# Designing a nanobody against a Toprim domain protein

Our target is a Toprim domain-containing protein from the Asgard group.

Target sequence: MYWKSNEKLEEYEKKLIEILQTLDDKYEDFIIIVEGKRDEQLLRDFGVEAPIIRTQAGKSRFQLVEEIARKAGKGGKILILTDFDSEGIEIAKSLSRALERYDVRVMRRLRLVIRKYMGPYRAIEELVALFKKKDFPK

Starting nanobody, numbered sequentially along its chain: QVQLVESGGGLVQAGGSLRLSCVVSGSVPSDHVLGWYRQAPGKQRELVAAILAGGTTNYVDSVKGRFTISKDNAKKTVYLQMNSLKPEDTADYFCNLGRVGVPGDQVWGQGTQVTVSS

Modelled complex:
């Protein structure tokens, strides 16, 4: 099923996989923000069923913030998984600040935990490499 | 109880096309991997193409650009569009269902024969 690689999963990669595969089990009424369609596709490949909103969808920041607040709903939770480079971090900070006036909760700690286990990976879409690892669970 | 039923195989001239279908009965997991394998006489079964739950695809090099894997979640059906067929593509084609990150839980179809004549 998987096209082979000689490389084995690192321990941080195993932790990351576990986190992604259990997101829907551990959290309710949350939505995920990613940058692009390939990030969304990758999360769905891991079986993530939570709603996903993309920042790269041709909307102004204001329109994006309103859509996020509306879909999250009162008391809803928001996991921001924009890229973990300087630009993606800026997007996460900007969205978090703009959402302060809404009755929603930004899951900042979970973003930091995921960043930790991303290791050298800077974007969710890069995790396609994990599917090629020799010992990826099959 | 999950079952896979392939169809669409047959005899076709070189350069022709076929579309294989695989209908999944039962529950399809949210983290599924659907794939097509083939086995020619006297050879080992080889992966041809796979599609993951989010739509990520992968192909063996010999079929890239000629074969396309796709799925219809509403119909619980995975397809293999095979274009520009060559005699070397002659084989039994098998559908496979697995899960990302869950070893050992693969389900196989019965196979459908594809024969490509010169």
């Amino acid at each position: 099923m998987y096209w082979k690689s000689n490389e084995k999963l690192e321990e941080y990669e195993k932790k990351l996989i576990e986190i992604l595969q259990t997101l829907d089990d551990k959290y309710e009424d949350f939505i995920i923000i990613v940058e692009g369609k390939r990030d969304e596709q990758l999360l769905r490949d891991f079986g993530v069923e939570a709603p996903i909103i993309r920042t790269q969808a041709g909307k102004s920041r204001f329109q994006l913030v309103e859509e996020i607040a509306r879909k999250a709903g009162k008391g809803g939770k928001i996991l921001i998984l924009t890229d973990f480079d300087s630009e993606g971090i800026e997007i996460a900070k900007s969205l978090s600040r703009a959402l302060e006036r809404y009755d929603v909760r930004v899951m900042r700690r979970l973003r930091l935990v995921i960043r930790k286990y991303m290791g050298p990976y800077r974007a969710i879409e890069e995790l396609v490499a994990l599917f090629k690892k020799k010992d990826f669970p099959k | 109880q999950v079952q896979l039923v392939e169809s669409g195989g047959g005899l076709v001239q070189a350069g022709g096309s076929l579309r294989l279908s695989c209908v999944v009965s039962g529950s399809v997991p949210s983290d599924h991997v659907l794939g097509w394998y083939r086995q020619a006489p006297g050879k080992q079964r080889e992966l041809v193409a796979a599609i993951l739950a989010g739509g990520t695809t992968n192909y063996v090099d010999s079929v890239k650009g000629r074969f396309t894997i796709s799925k219809d979640n509403a119909k619980k059906t995975v397809y293999l569009q095979m274009n520009s067929l060559k005699p070397e593509d002659t084989a039994d084609y098998f559908c496979n269902l697995g899960r990302v990150g869950v070893p050992g839980d693969q389900v196989w179809g019965q196979g459908t024969q594809v024969t490509v004549s010169s």

Every structure and binding effect we discuss is computed, and none is measured.

## 1. L52P and G104K

The L52P/G104K variant is predicted to leave the binder far less able to bind. In our incumbent, the starting nanobody, CDR2 residue L52 rests against target D45 and F131, while CDR3 residue G104 only grazes target K138. The variant has no reliable pose. Proline may distort CDR2, or lysine may repel K138; we cannot separate the two.

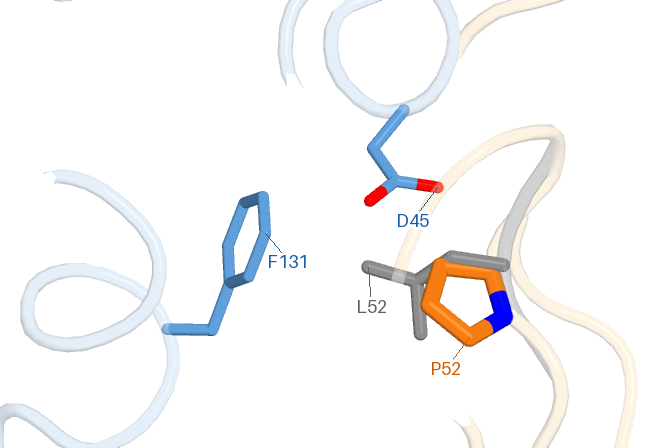
L52P overlaid on the earlier pose near target D45 and F131, with the old side chain gray, the new one orange and target residues blue. Each close-up shows one of several predicted models, with close polar atoms joined by dashes; the discussion ignores those that don't recur across predictions.

## 2. V100Y and V102F

Taken together, V100Y and V102F appear to disfavor binding in the model. In CDR3, V100 packs against target F46, F131 and F136. Tyrosine keeps the backbone hydrogen bond to target Q21 and the F136 contact, but trades F46 and F131 for I17 and P137. Binder position 102 goes from brushing target P137 and K138 to having no steady partner. Perhaps these rings are poorly placed.

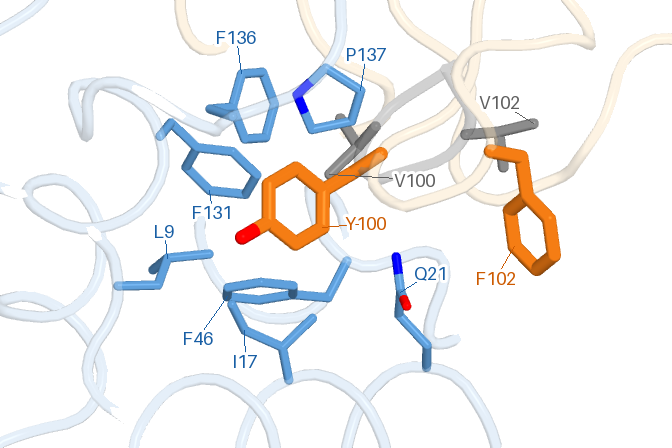
V100Y and V102F with target I17, Q21, F46, F131, F136 and P137.

## 3. V33Y and L52V

With V33Y and L52V, predicted affinity falls far below the incumbent's. V33, in CDR1, hardly reaches target M1 and Y2, whereas L52 sits on target D45 and F131. No convincing complex emerges, so either the bulky tyrosine or the shorter, beta-branched valine could be responsible.

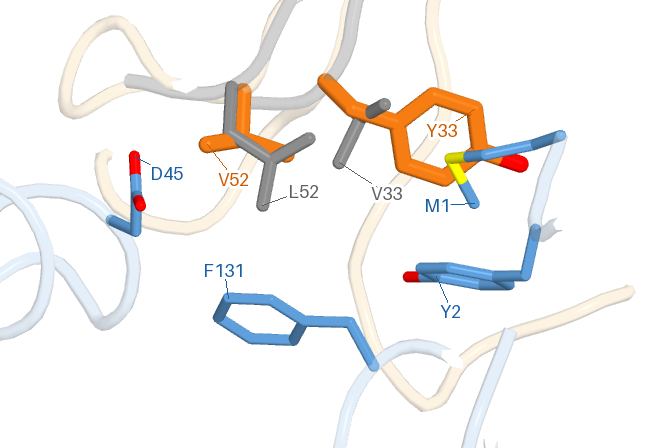
L52V and V33Y overlaid on the earlier pose, with target M1, Y2, D45 and F131.

## 4. T56G

T56G is expected to leave the nanobody much less able to bind. This CDR2 threonine hydrogen-bonds to target Q41 and D45, and its backbone bonds to D45 too. With glycine, the model cannot settle on a pose. Removing the hydroxyl and loosening the loop probably undoes a polar anchor.

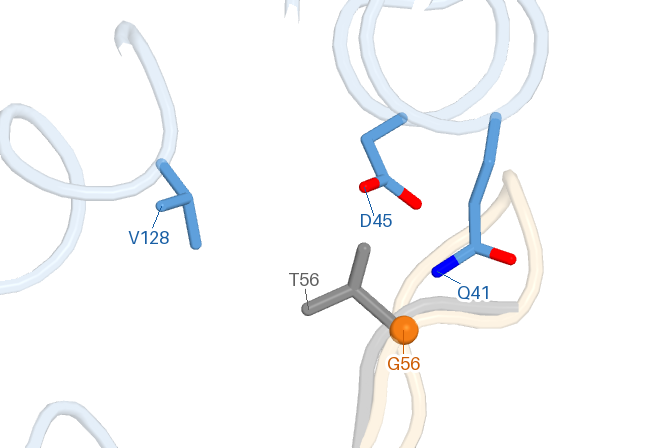
T56G overlaid on the earlier pose, with target Q41, D45 and V128.

## 5. G54W and P103W

As a pair, G54W and P103W appear to disfavor binding strongly in the prediction. The backbone of CDR2's G54 bonds to target D45, and CDR3's P103 lies against target P137 and K138. The variant finds no dependable placement. Tryptophan may not fit a turn so close to the target, though either mutation could be the cause.

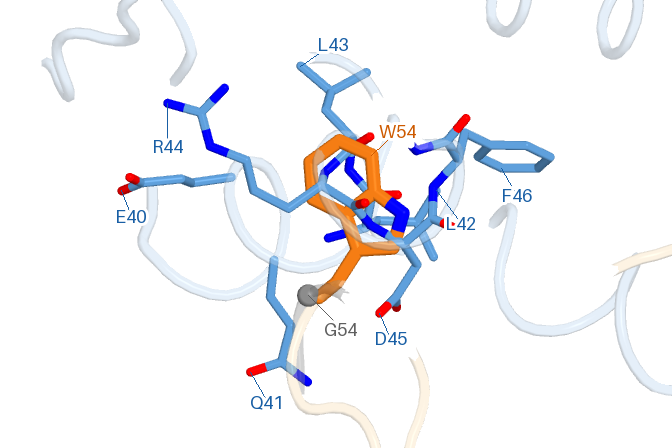
G54W overlaid on the earlier pose, beside target E40 through G47.

## 6. N58L

For N58L, computed affinity improves over the incumbent. The CDR2 asparagine leans on target W3; leucine instead packs against target F131. A hydrocarbon side chain plausibly suits that aromatic surface better than a polar amide does. We carry N58L forward in our new incumbent.

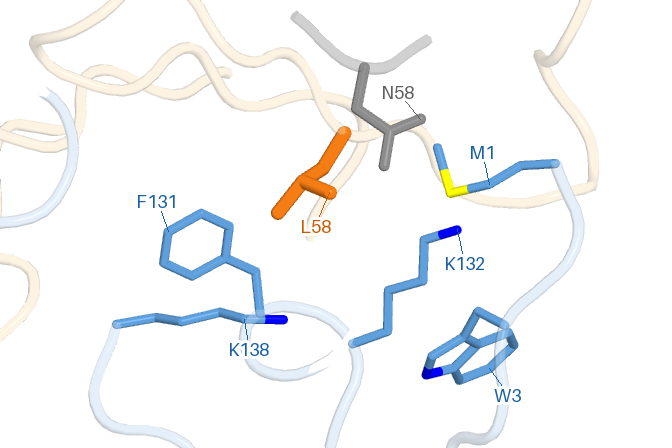
N58L with target M1, W3, F131, K132 and K138.

## 7. L52R

The L52R variant is predicted to be far less able to bind. You might expect arginine to pair with target D45, but the leucine it replaces also touches target F131, and no credible pose remains. A long, charged side chain may be hard to accommodate in this partly hydrophobic spot.

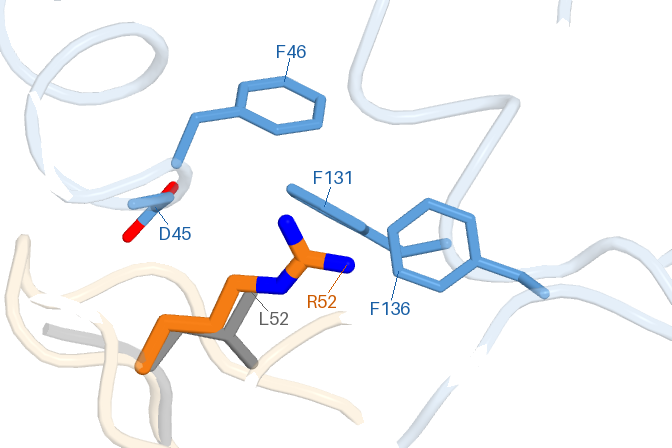
L52R overlaid on the earlier pose, with target D45, F46, F131 and F136.

## 8. G101S

Taken on its own, G101S appears to disfavor binding in the model. At this CDR3 position, both the incumbent's glycine and the new serine merely skim target Q21. The contacts do not explain the loss.

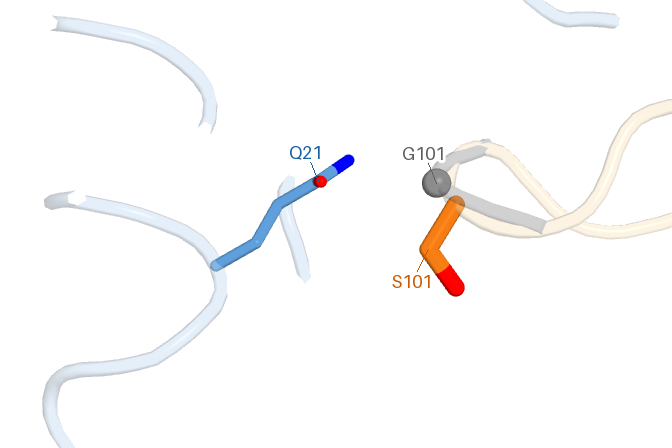
G101S beside target Q21.

## 9. S30P and R99I

With S30P and R99I, predicted affinity drops sharply. S30, in CDR1, hydrogen-bonds to the backbone of target G47 and nestles against G47 and E49. R99, in CDR3, only brushes target K138. The variant's pose is unresolved. Proline lacks serine's hydrogen-bond donors, but losing the arginine could matter as well.

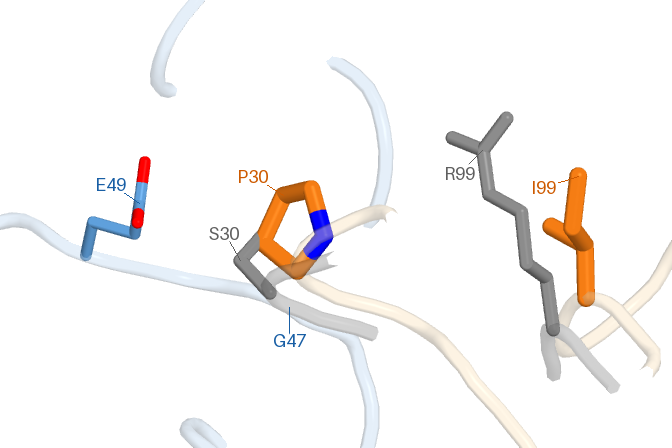
S30P and R99I, with target G47 and E49.

## 10. A53Y

A53Y is expected to leave the binder much less able to engage its target. This CDR2 alanine lightly touches target R44 and D45, and with tyrosine we get no trustworthy pose. A large ring may crowd the helix that the neighboring binder backbone bonds to.

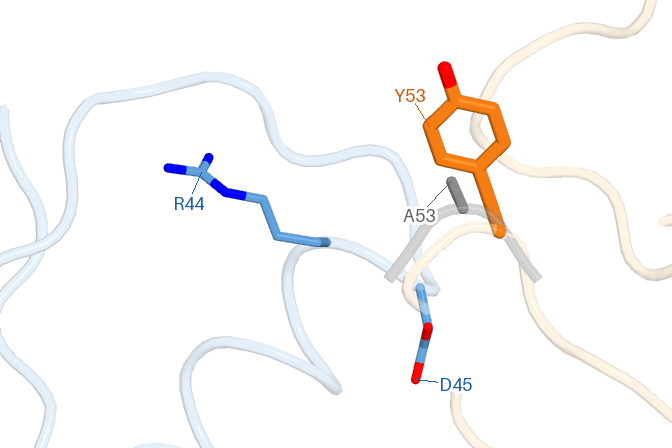
A53Y with target R44 and D45.

## 11. V100I and G101F

Taken together, V100I and G101F appear to favor binding in the model. The incumbent's V100 contacts target F46 and F136; isoleucine contacts F131 and F136, with a backbone hydrogen bond to Q21.

Now consider binder position 101. Glycine scarcely meets target Q21, but phenylalanine settles among target L9, I17, F46, L130, F131 and F136, apparently filling a hydrophobic pocket. Binder L58 also gains target F136. This design alone cannot divide the credit, and both mutations join the incumbent.

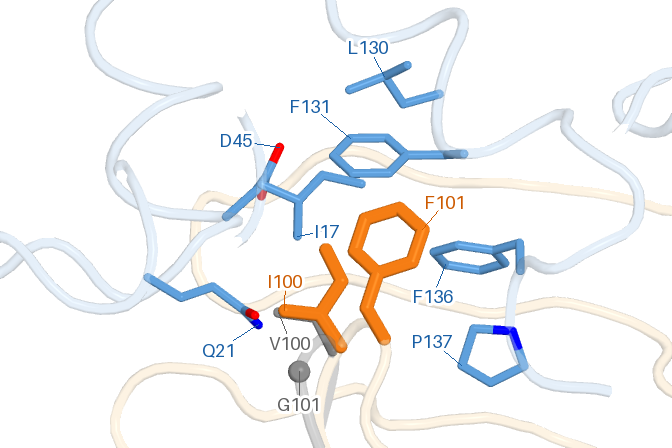
V100I and G101F with target I17, Q21, L130, F131 and F136.

## 12. D31T and A53L

For D31T with A53L, computed affinity is diminished. In CDR1, D31 grazes target Q21 and D45 through G47, while threonine holds no lasting contact. L53 packs on target D45 more closely than alanine does, and binder Y37 picks up target P137. However, binder S30 loses its hydrogen bond and packing at target G47 and E49. That loss may outweigh the gains, and either mutation could cause it.

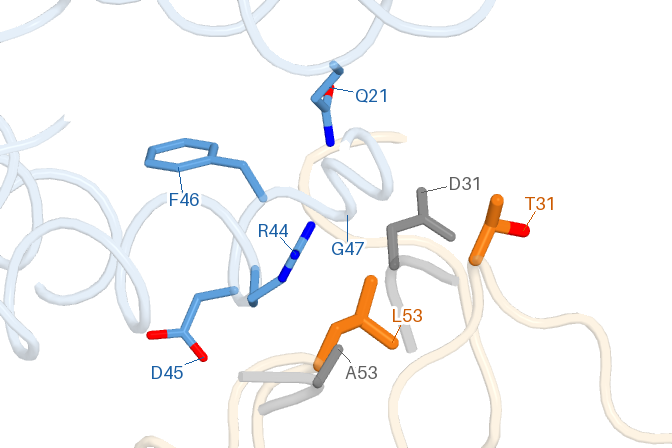
A53L and D31T with target Q21, R44, D45, F46 and G47.

## 13. F101Q

F101Q is predicted to leave the nanobody far less able to bind. Glutamine gives up the phenylalanine's whole hydrophobic cluster and rests only on target Q21. Binder T56 loses target F131, and binder L58 loses F131 and F136. New contacts, a hydrogen bond from binder S30 to target E49 and packing of binder P103 on target P137, do not compensate. This single mutation shows how much the modelled interface depends on F101.

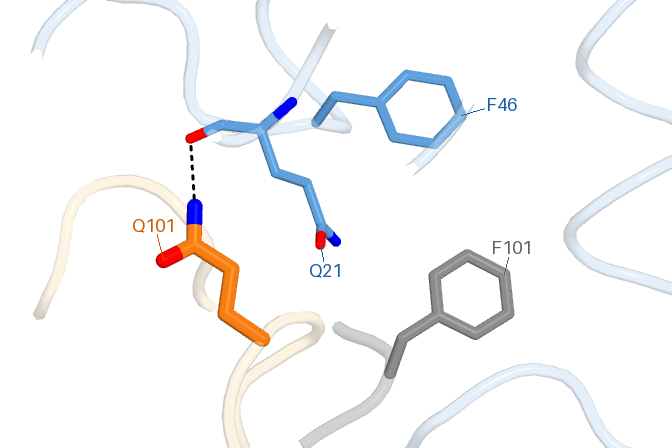
F101Q near target Q21 and F46, with the old binder overlaid on the new pose.

## 14. L52A and I100V

Together, L52A and I100V appear roughly binding-neutral in the model. A52 keeps target D45 but loses F131 and F136. V100 keeps target F131, drops F136 and moves its backbone hydrogen bond from target Q21 to K134. Meanwhile, binder D31 bonds to target Q21, and binder L58 reaches target Y2. With F101 present, smaller nonpolar side chains seem tolerable at both positions. We keep the incumbent.

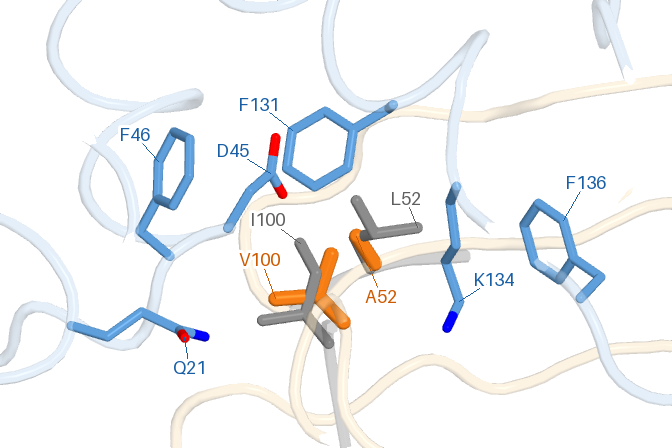
I100V and L52A with target Q21, D45, F46, F131, K134 and F136.

## 15. Y59L and I100E

With Y59L and I100E, predicted affinity falls steeply. Y59, in CDR2, has only a glancing contact with target W3, while I100 lies against target F131 and F136 and bonds to Q21 through its backbone. The variant has no well-defined pose. Placing a charge against those rings is a likely cost, although Y59L may contribute.

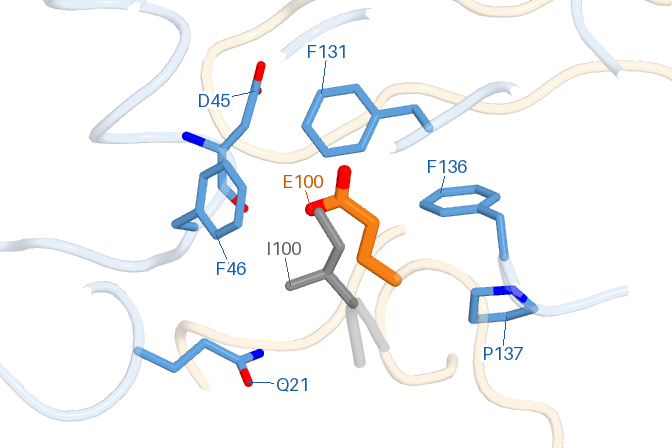
I100E overlaid on the earlier pose, with target Q21, F46, F131 and F136.

## What this target wants

Our best design is design 11, carrying N58L, V100I and G101F. It has a confidently modelled interface and is predicted to bind far better than the starting nanobody.

Its sequence: QVQLVESGGGLVQAGGSLRLSCVVSGSVPSDHVLGWYRQAPGKQRELVAAILAGGTTLYVDSVKGRFTISKDNAKKTVYLQMNSLKPEDTADYFCNLGRIFVPGDQVWGQGTQVTVSS

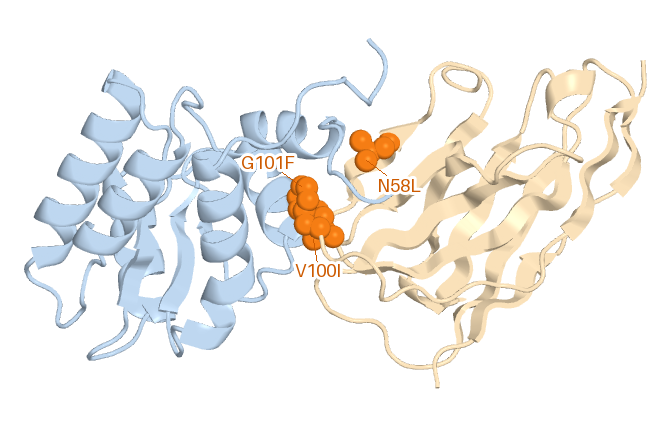
The final complex, with the target pale blue, the binder pale orange and side chains that differ from the start as orange spheres.

The predictions favor a hydrophobic center held by polar anchors. At the center, binder F101 sits among target L9, I17, F46, L130, F131 and F136. Around it, they favor leucine at binder 58 and modest nonpolar side chains at 52 and 100, with some room to shrink those two.

For the anchors, they favor keeping binder G54, G55 and T56, whose backbones bond to target D45, with threonine also bonding to Q41. Binder S30 holds the target's G47 backbone.

They argue against polar residues at binder 101, arginine at 52, bulk at 53 and glycine at 56. Proline at 30 or 52, valine at 52, tryptophan at 54, and tyrosine or glutamate at 100 also deserve caution, though each appears only alongside another mutation.